# Fitting a minibinder to a MarR family regulator

The surface this binder covers is mostly helical, with a short loop at one edge. It mixes hydrophobic side chains with charged ones, including several arginines, and belongs to a MarR family transcriptional regulator from Actinomycetota. The binder is a three-helix protein of 69 residues.

Target sequence: MSESPPVEAVVHVAQFRAALRRFMRTSEQIARASGLTPQRYLLLLMIKGAADGSERSTVTELSERLQLAQSTVTELVRRAEEVGLVEREQSTEDGRVALLGLTTEGERRLAKSFTRLEPERAALREMLEHLDAETATA

Starting binder: QSERAKEIMRALADQAQRGGDVSEDSFMNAVEDALEELLELYRNGEISREELIELLEKVFFLIDLYRNQ

Here is the predicted structure of the unmutated complex.
């Protein structure tokens, strides 16, 4: 190995870093414009996208999927409930278990945010593919 | 490996959940370190492009969580 990395390698890393920063900046702008903070967006997305297709989740399931403490998830849910985005219902099979679901307003905001973020994810994917092709060619 | 990505994200999540007990400078340095490691995992083929994109969205979630604790 040379004692200094090749210029091309440094340029490619810088290009990846720039692409990542642009994505994060754009995503913050979309969150502000869409009426969902980034934390609320992901919370609603995980509930709507429950693995079993039920569009319902427990705090325990969310804690595992988000890799957060249950107390943190409970607080995120409480805040989302306060603004009318999430609601609870008791399980008919186990009354001690609360199932979390989206309200009509939560569904509306999630759909708006998701639609606006999908092109940004696609643009980032395309940029990363382009940078990978340049790295492989070089 | 994907297990390394999980370790990186768990460590960052732990800091984000501590909120004001971790200074913003310290937390953002951890964010930058995490981004560099995730990029290296991607470049080494240990995580896919789609996995990298998903992890970036989670980093953004954690920054917001940190600032709103």

Nothing here is measured: structures and binding effects alike are computational predictions. Each step applies several changes to the baseline, the best design so far, so individual credit is a matter of inference.

## The third helix and its neighbors

Step 1 is E3P+R49E+F60H. The binder's Glu3 has no lasting contact, its Arg49 pairs with target Glu129 and Asp132, and its Phe60 rests against target Ser27, Glu28 and Pro38. The combination is computed to be favorable and becomes the baseline. Pro3 stays off the interface, while Glu49 forms a salt bridge with target Arg125, despite the like charge of Glu129 nearby. His60 hydrogen-bonds to the backbone of target Met24, suggesting that this partly polar site suits a ring with polar atoms.

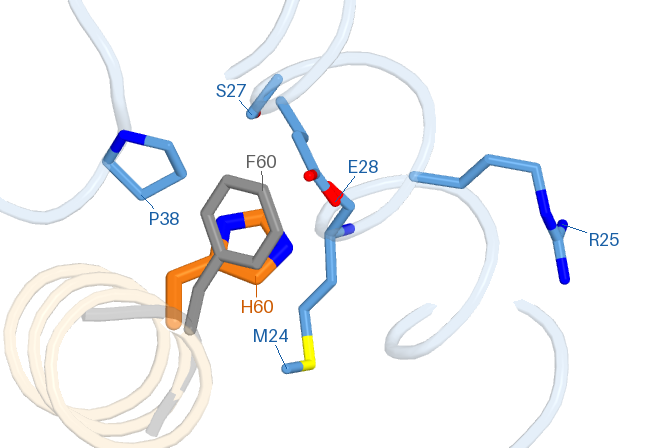
F60H beside target Met24, Ser27, Glu28 and Pro38, with the old side chain gray, the new one orange and target residues blue. These views use one predicted model apiece and draw its polar contacts as dashes; a bond that most other predictions lack is treated as absent in the text.

Step 2 brings I53L+K58V+D64V. Binder Ile53 touches target Phe23, Arg121, Leu124 and Arg125, and Lys58 touches target Leu42. Binder Asp64 has polar links to target Arg32, Thr37 and Gln39. The modelled interface improves, and all three changes are kept. Leu53 meets target Leu124 and Leu128, Val58 meets target Leu66, and Val64 sits against target Pro38 and Gln39. His60 now hydrogen-bonds to target Glu28. Removing charges from beside nonpolar groups may outweigh the lost polar bonds, since charges are costly to strip of water.

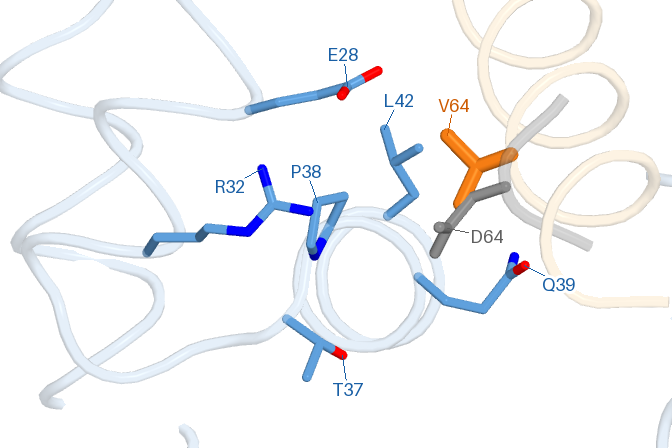
D64V with target Arg32, Thr37, Pro38, Gln39 and Leu42.

In step 3, M28E+E36D+Y42F, binder Met28 starts without a stable partner, Glu36 grazes target Arg17, and Tyr42 lies against target Leu128 while hydrogen-bonding to Asp132. This set is computed to be favorable and is carried forward. The binder's Glu28 also lacks a partner, but Asp36 forms a salt bridge with target Arg17. Phe42 gives up the hydrogen bond and adds contact with target Leu131. Better charge pairing and hydrophobic packing could both contribute.

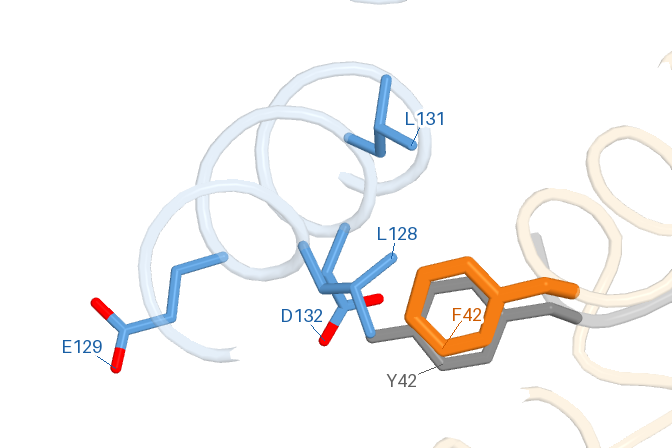
Y42F with target Leu128, Leu131 and Asp132.

Step 4, H60K+R67N, replaces both binder residues bonded to target Glu28: His60, through a hydrogen bond, and Arg67, through a salt bridge. The modelled interface deteriorates sharply, so the baseline stands. Lys60 lies along target Met24 and Ser27 without pairing with Glu28, and Asn67 has no lasting contact. Losing both links is the likely cost. An opposite charge nearby does not guarantee a salt bridge.

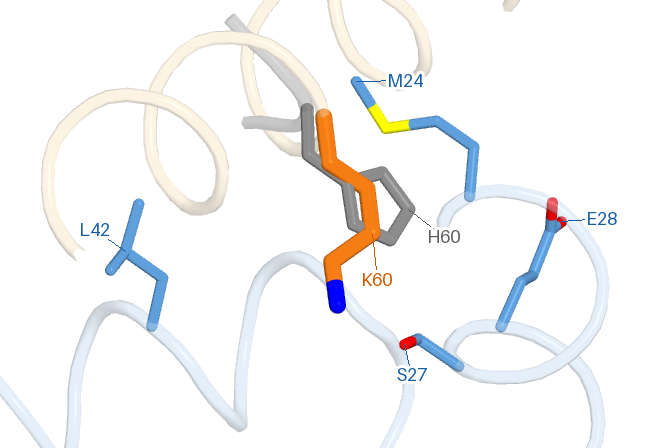
H60K with target Met24, Ser27, Glu28 and Leu42.

## The loop and the central hydrophobic surface

Step 5 tries A13H+E32W+L53Q. Binder Ala13 touches target Gln67, Glu32 pairs with target Arg17, and Leu53 leans on target Arg125 and Leu128. The result is computed to be strongly unfavorable and is discarded. His13 hydrogen-bonds to target Thr72, but binder Gln17 loses its hold on target Leu68 and the Ala69 backbone. Trp32 lies against target Arg17 and Arg21 with no salt bridge, and Gln53 puts a polar group beside target Leu128. Any of these could outweigh the new bond.

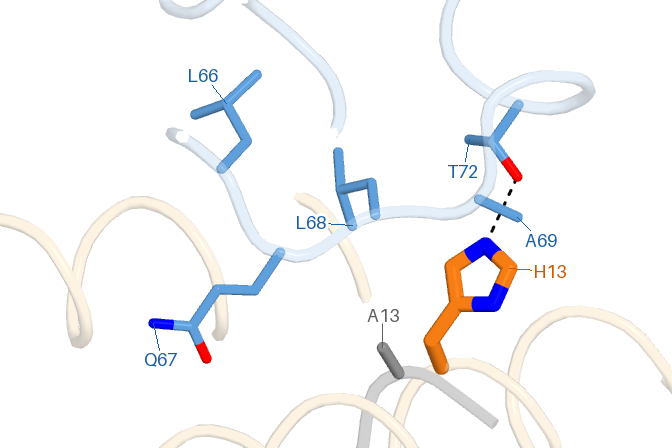
A13H with target Gln67, Leu68, Ala69 and Thr72.

For step 6, L53Y+F61I, binder Leu53 again starts against target Arg125 and Leu128. Binder Phe61 nestles among target Gln39, Leu42, Leu43, Met46, Leu66, Leu68 and Leu76. The modelled interface deteriorates, and neither change is kept. Tyr53 touches target Leu124 and Leu128, while Ile61 reaches only target Leu42, Met46 and Leu66. The smaller, branched side chain probably underfills this pocket, though the tyrosine may share the blame.

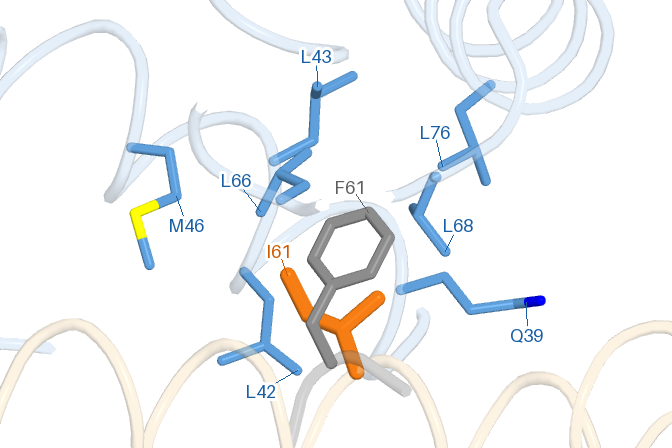
F61I among target Gln39, Leu42, Leu43, Met46, Leu66, Leu68 and Leu76.

Step 7 is E57W+V64G. Binder Glu57 only brushes target Leu45, whereas Val64 fits against target Pro38, Gln39 and Leu42. The pair is computed to be highly unfavorable and is dropped. Trp57 spreads across target Phe23, Ser27, Tyr41 and Leu117, but Gly64 retains just a faint contact with target Gln39. Glycine removes packing and tends to destabilize helices, which offers one explanation.

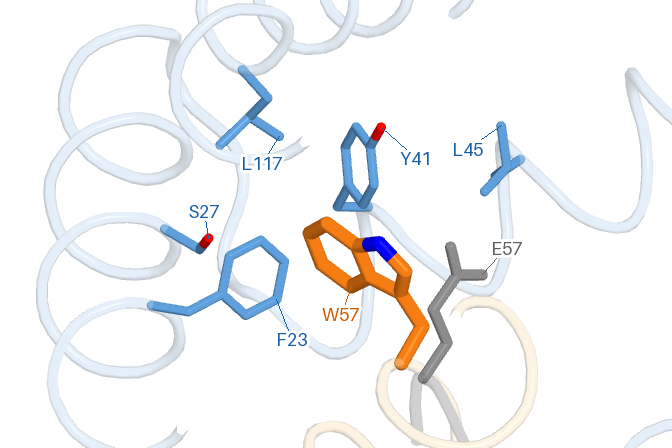
E57W with target Phe23, Ser27, Tyr41, Leu45 and Leu117.

Step 8, E57W+H60I, replaces the same lightly engaged Glu57 along with binder His60, which touches target Met24 and Leu42 and bonds to Glu28. The modelled interface deteriorates severely, leaving the baseline in place. Trp57 again makes broad contact, and Ile60 meets target Met24 and Pro38 without the hydrogen bond. In both tryptophan designs, binder Leu35 and Leu39 lose touch with target Arg17. The large ring may shift the binder, but it is never tested alone.

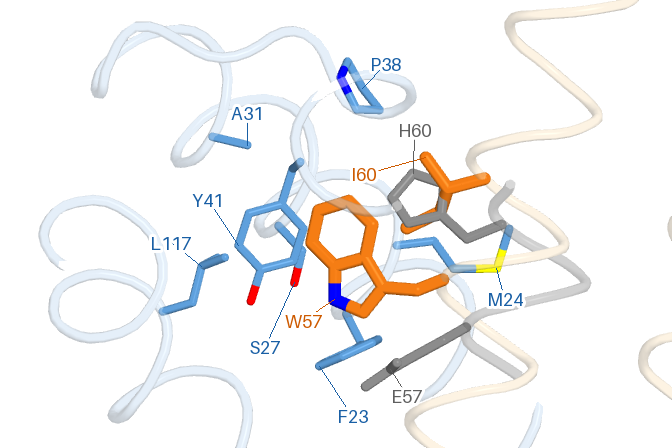
H60I+E57W with target Phe23, Met24, Ser27, Pro38, Tyr41 and Leu117.

## The second helix and the loop edge

Step 9 makes L39Y+E57F. Binder Leu39 rests on target Phe16 and Arg17, and Glu57 skims target Leu45. The outcome is computed to be about neutral, so the baseline is unchanged. Tyr39 reaches target His12, Val13, Phe16 and Leu131, and Phe57 meets target Leu42, Leu45 and Met46. These gains may be offset elsewhere: binder Glu54 loses its salt bridge to target Arg65, and Phe61 loses target Gln39 and Leu68.

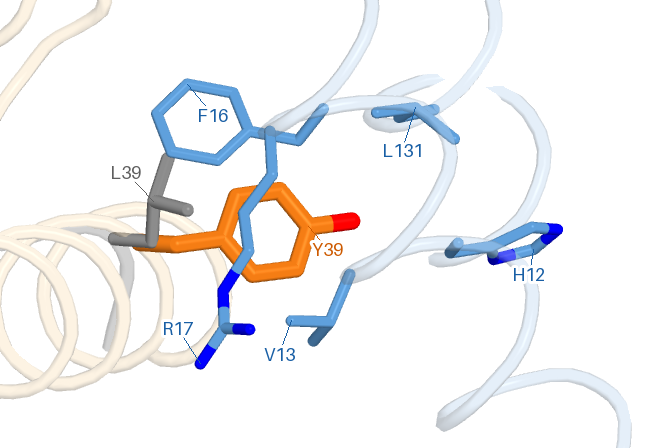
L39Y with target His12, Val13, Phe16, Arg17 and Leu131.

Step 10 combines L39E+F42W+H60F. Binder Leu39 covers target Phe16 and Arg17, Phe42 lies against target Leu128, Leu131 and Asp132, and His60 bonds to target Glu28. The set is computed to be very unfavorable and is rejected. No reliable binding arrangement emerges, so contacts cannot explain the result. A charge beside target Phe16 or crowding from the tryptophan is conceivable. Phe60 alone seems an incomplete explanation, since the starting design docks with it.

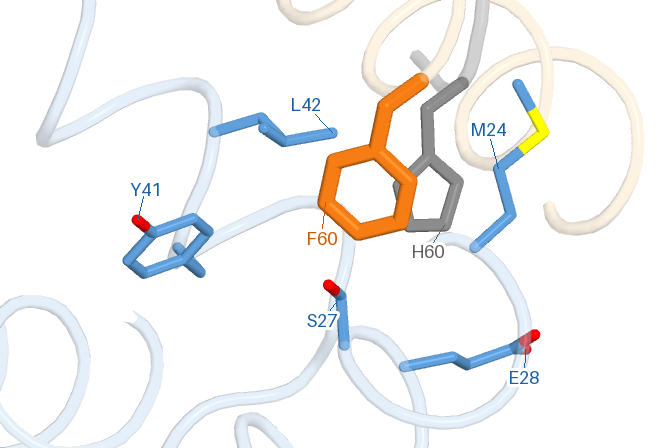
H60F with target Met24, Ser27, Glu28, Tyr41 and Leu42.

In step 11, E54S+L62Q+L65A, binder Glu54 begins paired with target Arg65. Binder Leu62 and Leu65 both touch target Leu68, and Leu65 also reaches target Thr72 and bonds through its backbone to Gln39. The modelled interface deteriorates, and the changes are set aside. Ser54 finds no partner, Gln62 bonds to the backbone of target Leu66, and Ala65 hardly reaches target Gln39. Binder Gln17 also loses its bonds to target Ala69 and Thr72, suggesting that the leucines help seat the loop.

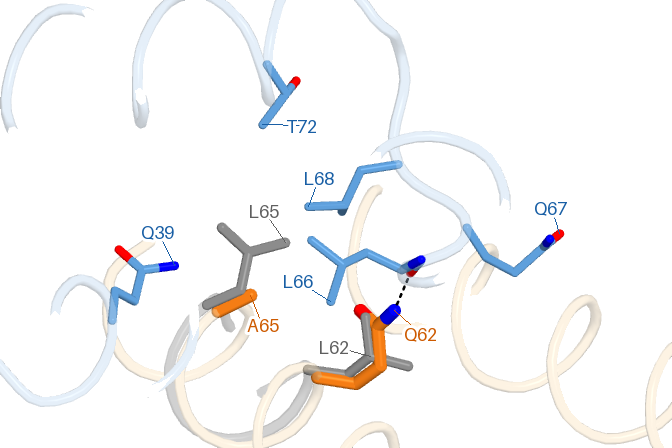
L65A+L62Q with target Gln39, Leu66, Leu68 and Thr72.

Step 12 is M9L+Q17E. Binder Met9 grazes target Gln67, while Gln17 touches target Leu68 and hydrogen-bonds to Thr72 and the Ala69 backbone. The pair is computed to be favorable and forms the new baseline. Leu9 settles against target Gln67, as does binder Arg10, and Glu17 keeps the glutamine's contacts. Farther away, binder Glu28 gains a salt bridge to target Arg21. Closer loop packing may help, and a carboxylate may accept those hydrogen bonds more strongly than an amide.

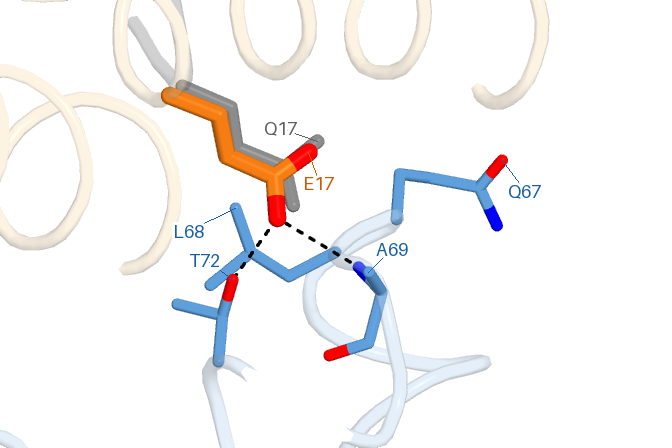
Q17E with target Gln67, Leu68, Ala69 and Thr72.

## Charged rims and packing sites

Step 13 applies R43M+E49K+L56F. Binder Arg43 loosely contacts target Ala9, Leu131, Glu134 and Thr135. Binder Glu49 pairs with target Arg125, and Leu56 sits against target Phe16 and Leu20. The modelled interface is essentially unchanged, and the baseline stays. Met43 touches target Thr135, and Phe56 keeps the leucine's partners. Lys49 pairs with target Glu129 but lies near Arg125, so either charge at this position seems to meet both attraction and repulsion.

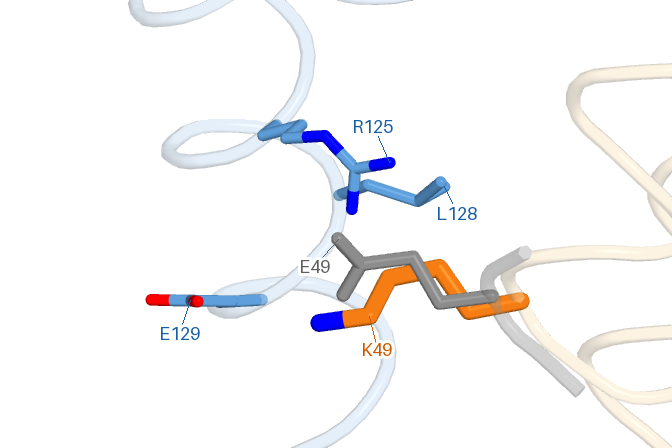
E49K with target Arg125, Leu128 and Glu129.

Step 14 tests D36E+L53F+V64I. Binder Asp36 pairs with target Arg17, Leu53 touches target Arg125 and Leu128, and Val64 contacts target Pro38, Gln39 and Leu42. The computed effect is roughly neutral, and nothing is adopted. Glu36 loses the salt bridge, Phe53 adds target Leu124, and Ile64 trades target Leu42 for Glu28. Both packing sites appear to tolerate a larger hydrophobic residue.

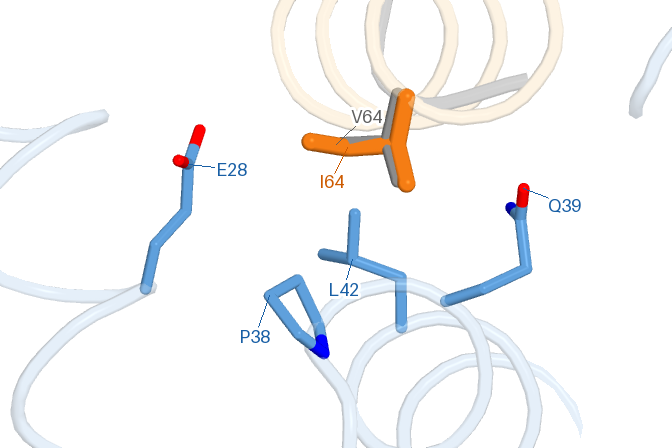
V64I with target Glu28, Pro38, Gln39 and Leu42.

Step 15, R43K+L65F, alters the loosely engaged binder Arg43 and the Leu65 that lies against target Leu68 and Thr72. The modelled interface holds about level, so the baseline remains. Lys43 touches target Thr135, and Phe65 extends to target Leu76 while keeping its backbone bond to Gln39. Lost links from binder Leu9 and Arg10 to target Gln67, and from binder Glu28 to target Arg21, may cancel the added packing.

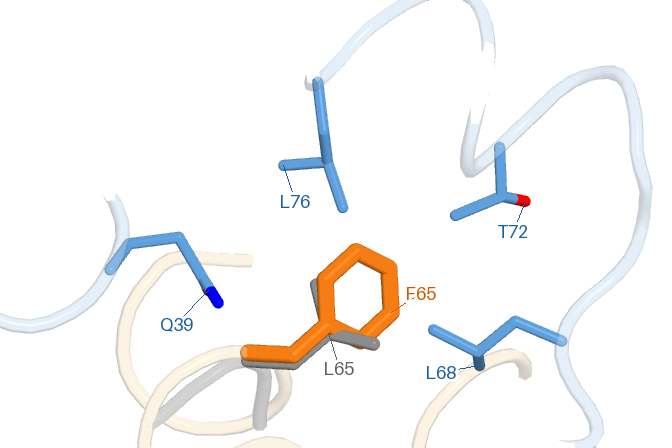
L65F with target Gln39, Leu68, Thr72 and Leu76.

Step 16 is K6R+E32D+E57R. Binder Lys6 and Glu57 lightly touch target Gln67 and Leu45, respectively, while Glu32 bridges target Arg17 and Arg21. The set is computed to make little difference and is not retained. Arg6 remains peripheral, and Arg57 lies against target Leu45. Asp32 still touches target Arg17 but pairs only with Arg21, so a shorter acid appears adequate here.

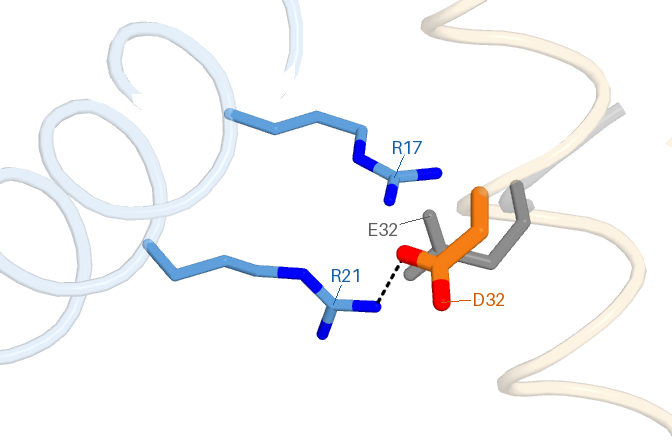
E32D with target Arg17 and Arg21.

## The whole interface

The best design comes from step 12 and also carries the changes of steps 1, 2 and 3. Its interface is modelled with confidence and is predicted to be far more favorable than the starting one.

Final binder: QSPRAKEILRALADQAERGGDVSEDSFENAVEDALDELLELFRNGEISEEELLELLEVVHFLIVLYRNQ

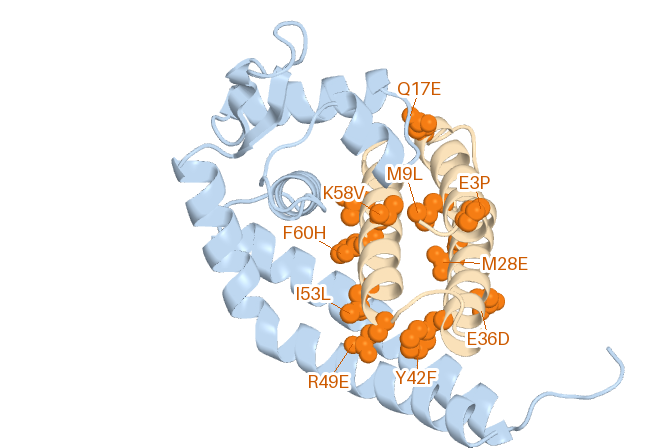
The final complex, with the target pale blue, the binder pale orange and side chains that differ from the start as orange spheres.

The predictions favor a hydrophobic third helix face, with binder Phe61 filling the pocket around target Leu42, Met46 and Leu76. Binder positions 53, 56, 64 and 65 suit nonpolar side chains and tolerate somewhat larger ones, while Val58 and Leu62 cover target Leu66 and Leu68. On the second helix, binder Leu35, Leu39 and Phe42 extend the packing across target Leu20, Phe16 and Leu128.

Around this core, the models favor well-placed polar partners. Binder His60 and Arg67 hold target Glu28, and binder Glu17 bonds to target Ala69 and Thr72. Acids at binder positions 28, 32 and 36 face target Arg17 and Arg21, while Glu50 and Glu54 meet target Arg125 and Arg65. Binder positions 43 and 49 seem more permissive.

With the caveat that no change is isolated, the predictions argue against shrinking binder residues 61, 64 or 65, replacing His60, or placing a polar side chain at 53. They also disfavor bulk at binder position 13 and tryptophan at 32 or 57, where new contacts come with the loss of established ones.